# Fitting a nanobody to the charged helices of an A/B barrel protein

How do you grip a surface crowded with charge? This site on a stress-response A/B barrel domain-containing protein from Leotiomyceta is mostly helical, with acidic and basic side chains interspersed among small greasy ones. Burying a charge costs it water, so a binder has to offer something in return.

The target sequence, possibly one domain of the protein: MAPIERITMFKIPNEADRDRVLEQYKVLAKTATKDGKPYITTMAFGPTIPDPRNKGFNLAVKMTFASLDDMKYYDTECDAHKALKAVVGPVKEDIVSAYFESLV

The starting nanobody: QVQLQESGGGLVQAGSSLRLACAATGSTSSLYMMGWYRQAPGKQRGMVAIIYDDGIAVYADSVKGRFTISRDNAKNTVYLQMNSLKPEDTATYYCHAVQGDSSSYYDEIEVYWGQGTQVTVSS

Backbone model:
Amino acid sequence: MAPIERITMFKIPNEADRDRVLEQYKVLAKTATKDGKPYITTMAFGPTIPDPRNKGFNLAVKMTFASLDDMKYYDTECDAHKALKAVVGPVKEDIVSAYFESLV
Amino acid sequence: QVQLQESGGGLVQAGSSLRLACAATGSTSSLYMMGWYRQAPGKQRGMVAIIYDDGIAVYADSVKGRFTISRDNAKNTVYLQMNSLKPEDTATYYCHAVQGDSSSYYDEIEVYWGQGTQVTVSS
Repeated sequence: MAPIERITMFKIPNEADRDRVLEQYKVLAKTATKDGKPYITTMAFGPTIPDPRNKGFNLAVKMTFASLDDMKYYDTECDAHKALKAVVGPVKEDIVSAYFESLV
Repeated sequence: QVQLQESGGGLVQAGSSLRLACAATGSTSSLYMMGWYRQAPGKQRGMVAIIYDDGIAVYADSVKGRFTISRDNAKNTVYLQMNSLKPEDTATYYCHAVQGDSSSYYDEIEVYWGQGTQVTVSS
């Protein structure tokens, strides 16, 4: 199976709330495991650089998984992700998420 | 480095209360977040509650309304008041802390875990 690339963007109008979510992503990067082992192959995240084309989305996340099964585990089973959702859910105004196999 | 020491676990009957405490010692500046996770046999370690240095708290749905997290920043100590305990709350409870400057998200963070304290709730 080819690796799965995942892009997520959040619209979080309150900047202090966005900073808390960014810090929780740092925690997720150090704590996310499947069967006691890290399984998110690569991860990058940060505040977006201001640009009108961001359309108010001010936090971006990129992840790579070795398989679709690993990404499904992230969505439904990963306790680090459940903790992230508890932090971001009350403060996000909107979310865009997509996943794909890279053509290059 | 930071060391975390839990206390307050034990064996209690359903409906009882317990209060856990966790003291952080060592290089304890900038403890941005402290909290509690738990792990039952055969399950993964999951968040129970976390509290930030400004007092904002986040709870897992399963404990909302029954558990209260608090912290004493001067003592670098986090507490978990657990009311209306149920057999499904039986787990090892781990203290958790994150050290880092929250005003500079480019700075690295450090994640710490305690050794755990057992909570057993009998029916």

Numbering is sequential along each chain, with no antibody scheme. Every structure and change in binding here comes from computation rather than experiment.

At the outset, the nanobody's CDR1 lies against target E23, CDR2 against R20 and A86, and CDR3 along the stretch from D19 to K30. Its framework reaches target Y73 and A83. Every swap below is in the nanobody and is made on the current lead.

## The tyrosines and their neighbours

What happens when Y32E in CDR1 joins Y105Q and I109W in CDR3? The mutant is expected to be a weaker binder. In the lead, Y32 rests on target E23, Y105 on target D19, L22 and P47, and I109 on target K26, V27 and K30. The mutant has no reliable pose. An acid beside E23 could be repelled, but the swaps cannot be judged separately.

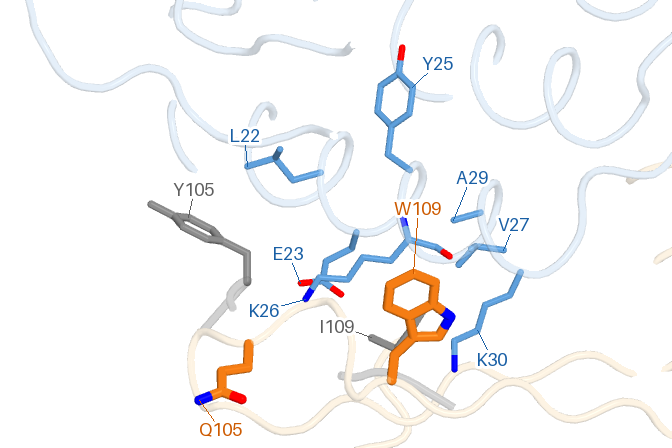
I109W and Y105Q overlaid on the earlier pose, with old side chains gray, new ones orange and target residues, including K26, V27 and K30, blue. Throughout, dashed lines are the polar contacts of just the one model drawn; the text counts only contacts that most of the models share.

How about D54E in CDR2 with Y105H? This pair underperforms in silico, and its placement is uncertain. Glutamate keeps the charge that D54 pairs with target R20 but lengthens its reach, while histidine offers a smaller ring than tyrosine. Either might disturb the fit.

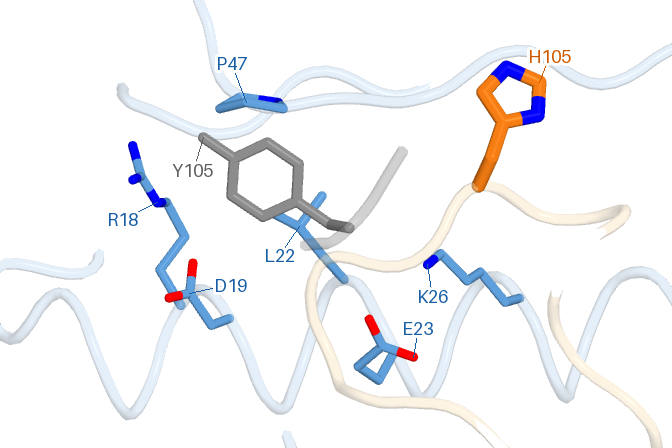
Y105H overlaid on the earlier pose near target D19, L22 and P47.

What does Y52L do in CDR2? It is predicted to be damaging. Y52 lies against target R20, and with leucine no convincing complex emerges. A flat ring probably suits arginine better than a branched side chain does.

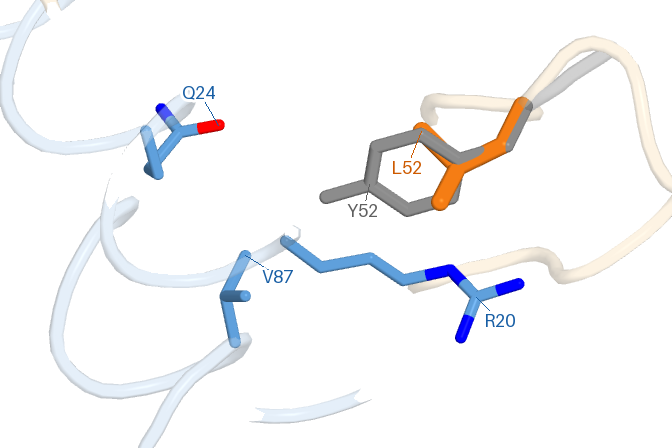
Y52L overlaid on the earlier pose beside target R20, Q24 and V87.

And S104N in CDR3? The modelled interface improves, making this the current lead. Serine only grazes target K26, and asparagine grazes both E23 and K26. Such faint contacts do not explain the gain.

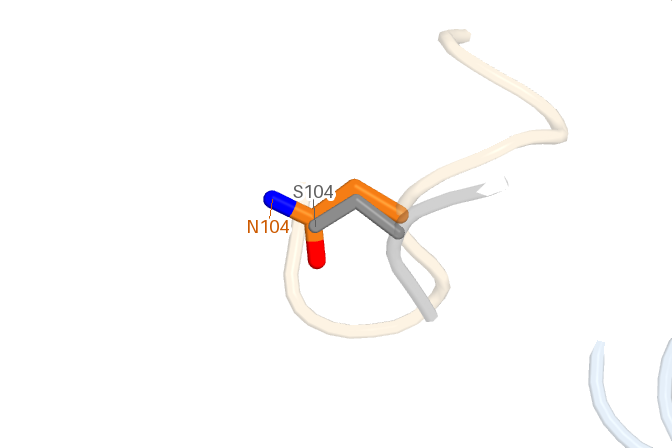
S104N, with no target residue near enough to draw.

What comes of Y52W? The mutant is far inferior by the score. Tryptophan keeps an aromatic face for target R20, yet no dependable pose results. The bigger ring may be hard to accommodate with the loops as they stand.

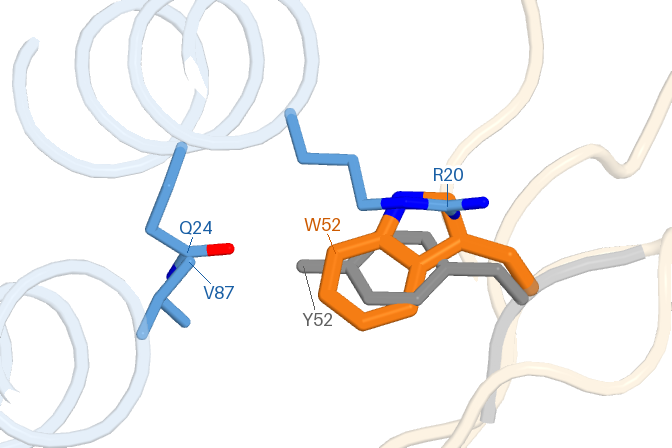
Y52W with target R20, Q24 and V87.

Where does Y105S leave the design? It is expected to be a much weaker binder, with no trustworthy pose. Serine could still make the backbone hydrogen bond to target K26, but lacks the ring that covers D19, L22 and P47. In this lead, perhaps nothing can stand in for that ring.

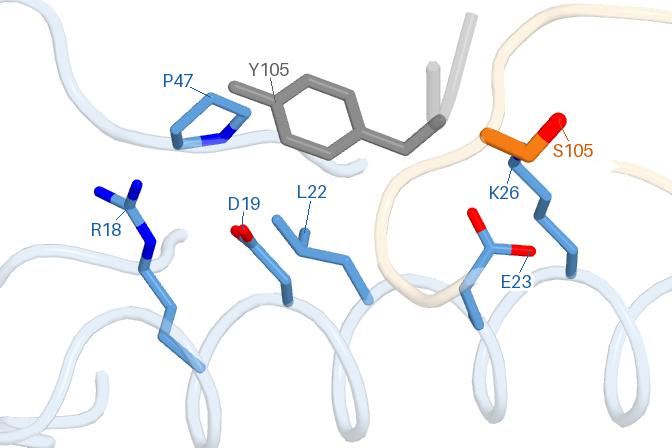
Y105S overlaid on the earlier pose near target D19, L22 and P47.

What about Y32D and Y105F together with D107A in CDR3? The modelled interface deteriorates sharply, and the placement is unclear. Phenylalanine preserves the ring, and D107 bonds to target K26 through its backbone, which alanine shares. That casts suspicion on the acid introduced near target E23, without isolating it.

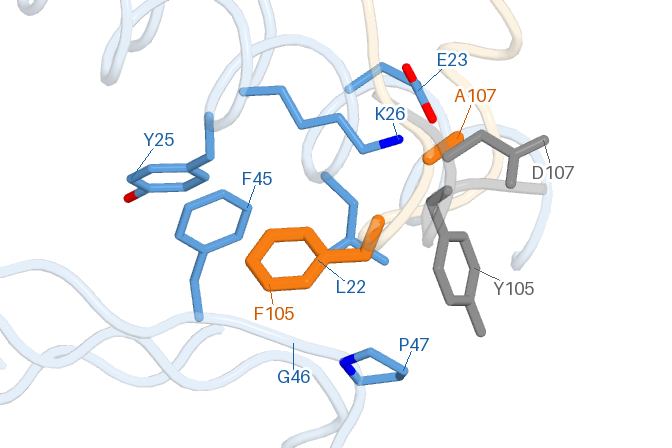
Y105F and D107A overlaid on the earlier pose near target L22, K26 and P47.

## The loops around target R20, E23 and Q24

How does M33Q in CDR1 fare alongside D101G in CDR3? The pair is predicted to be advantageous and takes the lead. Where methionine brushes target Q24 and V27, glutamine hydrogen-bonds to Q24. Glycine removes an acid near target E23 and lightly touches K26 as well, while nanobody V111 picks up target T31. Either the new bond or reduced repulsion could be responsible.

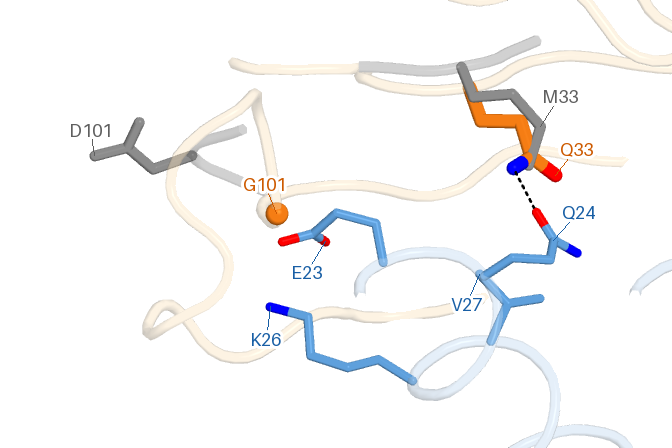
M33Q and D101G with target E23, Q24, K26 and V27.

What follows from Y32K and Q33N, plus H96V at the base of CDR3? The mutant underperforms badly in silico. Despite its complementary charge, K32 hardly meets target E23. The shorter N33 loses the bond to target Q24, and V96 loses histidine's light touch on target V27. Nanobody V111 also leaves target T31, and new contacts from framework Q44 to target D79 apparently cannot compensate.

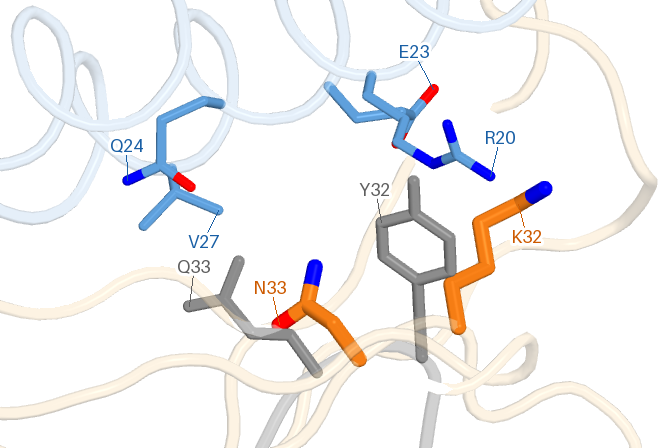
Y32K and Q33N with target R20, E23, Q24 and V27.

What is the effect of Y32W alone? It is inferior by the score. Tryptophan sits on target E23 as tyrosine does, but in CDR2, I56 loses target R20 and V58 loses target V87. The extra bulk may be displacing that neighbouring loop.

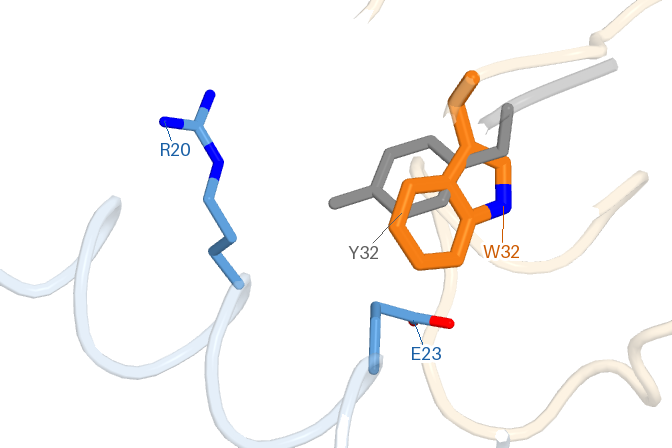
Y32W beside target R20 and E23.

How do I56L and V58I in CDR2 combine with D107E? These conservative swaps are predicted to be tolerated, leaving the lead unchanged. L56 still meets target R20, and E107 keeps the backbone bond to target K26. I58 holds target A86 but not V87, and nanobody V111 slips off target T31, at little apparent cost.

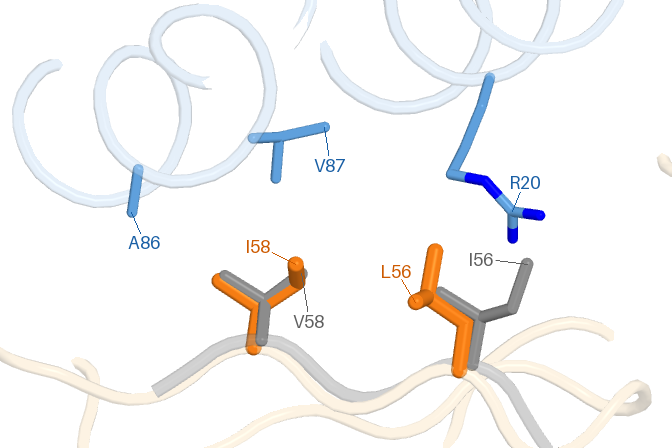
V58I and I56L with target R20, A86 and V87.

And I56V with Y106R in CDR3? This mutant outperforms in silico and becomes the current lead. Valine retains the contact with target R20, arginine skims target K26 just as tyrosine does, and nanobody V111 loses target T31. The contacts offer no clear reason for the improvement.

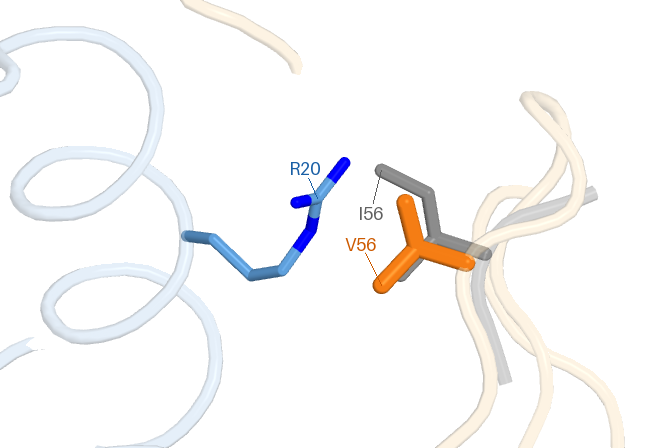
I56V beside target R20.

## The surface spanning target D19, K30 and V87

What if Y32W, Y52W and Y105S come together? The result is expected to be a stronger binder and is carried forward, although each swap alone set an earlier lead back. W32 stays on target E23. W52 keeps target R20, adds V87 and hydrogen-bonds to E23, as its ring NH allows.

S105 gives up tyrosine's packing but retains the backbone bond to target K26. Around it, CDR3 finds new contacts: the S102 backbone replaces that of D107 on K26, S103 settles on target D19, and E108 forms a salt bridge with target K30. Removing one ring may let the loops rearrange around the enlarged ones, though swaps inherited along the way could also matter.

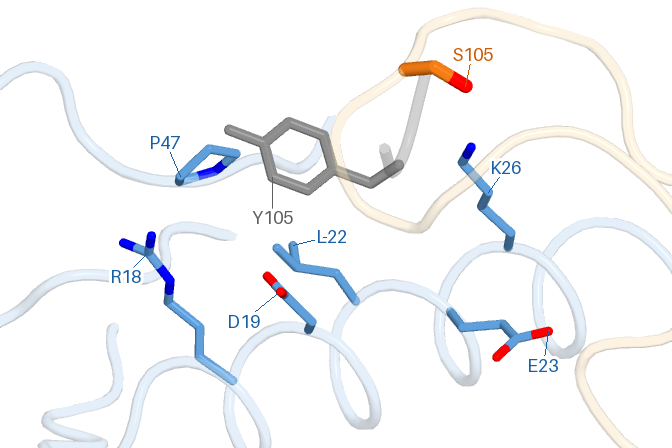
Y105S with target D19, L22, K26 and P47.

What does W52F change? The score is essentially level, so tryptophan stays. Phenylalanine covers target R20 and V87 but cannot hydrogen-bond to E23. This suggests that the aromatic surface matters more than the bond.

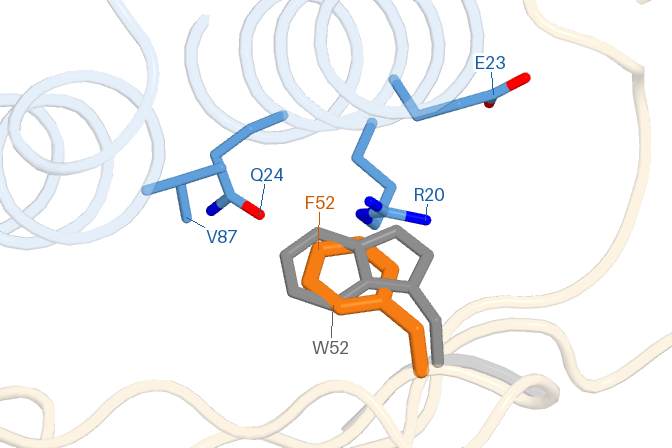
W52F with target R20, E23, Q24 and V87.

How do S102W and I109W in CDR3 perform? They are predicted to be severely damaging. W102 makes extensive contact, hydrogen-bonding to target D19 and lying on D19, L22, K26 and P47. But W109 loses target V27, which nanobody H96 now meets. Nanobody V58 also leaves target A86 and V87, and the bridge from E108 to target K30 breaks. Local bulk seems to come at the expense of the wider fit.

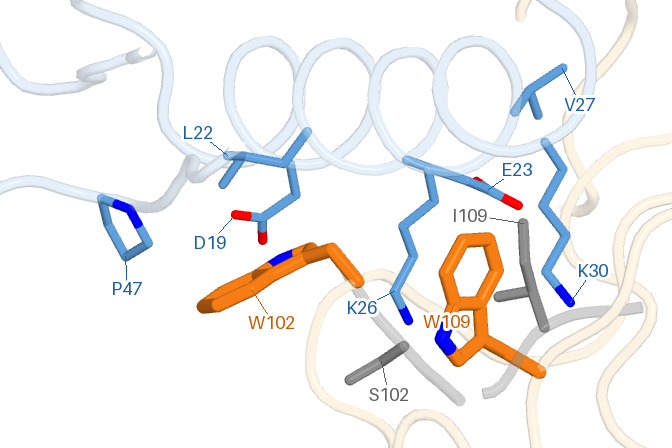
I109W and S102W with target D19, L22, K26, V27, K30 and P47.

What about A57P in CDR2? It is superior by the score and joins the lead. Neither alanine nor proline makes lasting contact with the target, but nanobody W32 now reaches target V27. Proline restricts the backbone, so it may help by steadying the loop.

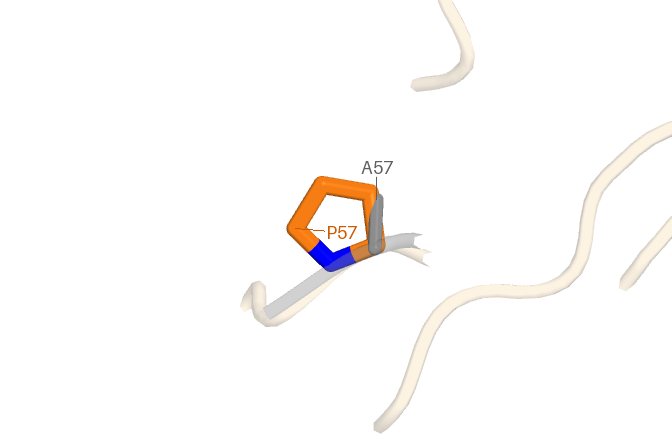
A57P, with no target residue close enough to show.

What happens with V56I in CDR2 plus V98P and I109D in CDR3? The modelled interface deteriorates greatly, leaving no credible pose. Isoleucine at 56 served earlier leads, so the other swaps are likelier causes. In the lead, V98 and I109 both cover target V27. Proline may distort the loop, and aspartate puts a charge against that greasy surface.

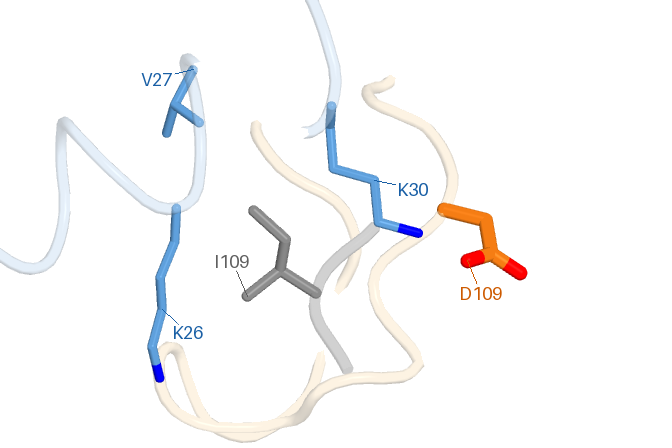
I109D overlaid on the earlier pose near target K26, V27 and K30.

## The whole interface

The best design overall is the A57P mutant, carrying Y32W, M33Q, Y52W, I56V, A57P, D101G, S104N, Y105S and Y106R. It has a confidently modelled interface and far outperforms the start in silico.

Its sequence: QVQLQESGGGLVQAGSSLRLACAATGSTSSLWQMGWYRQAPGKQRGMVAIIWDDGVPVYADSVKGRFTISRDNAKNTVYLQMNSLKPEDTATYYCHAVQGGSSNSRDEIEVYWGQGTQVTVSS

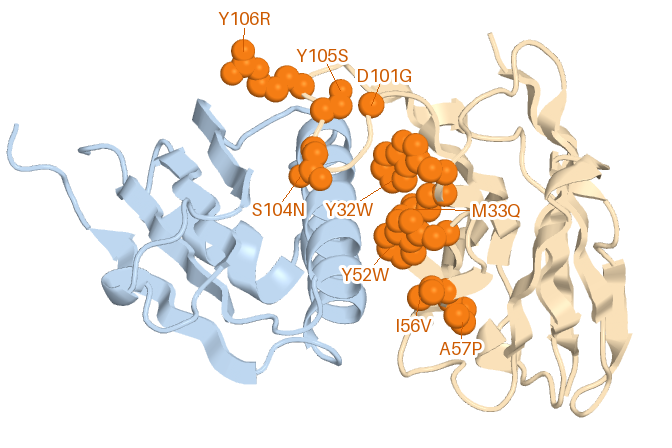
The final complex, with the target pale blue, the nanobody pale orange and side chains that differ from the start as orange spheres.

The predictions favor aromatic faces at nanobody positions 32 and 52, covering target E23 and V27, and R20 and V87, respectively. Tryptophan or phenylalanine serves at 52 in the rearranged interface. Modest aliphatic side chains suit 56 on target R20, 58 on target A86 and V87, and 98 and 109 on target V27, with proline at 57 as support.

The favored polar partners are Q33 for target Q24, D54 for target R20 and E108 for target K30. Target K26 takes backbone hydrogen bonds from the small CDR3 residues G101, S102 and S105, while S103 lies over target D19, L22 and E23.

The predictions discourage leucine at 52 and, less certainly because they were tried only in combinations, charge at 32, tryptophan at 102, and tryptophan or aspartate at 109. Avoid changing the size of 32, 52 or 105 in isolation from their starting tyrosines: the larger rings and the serine are favored only when they arrive together.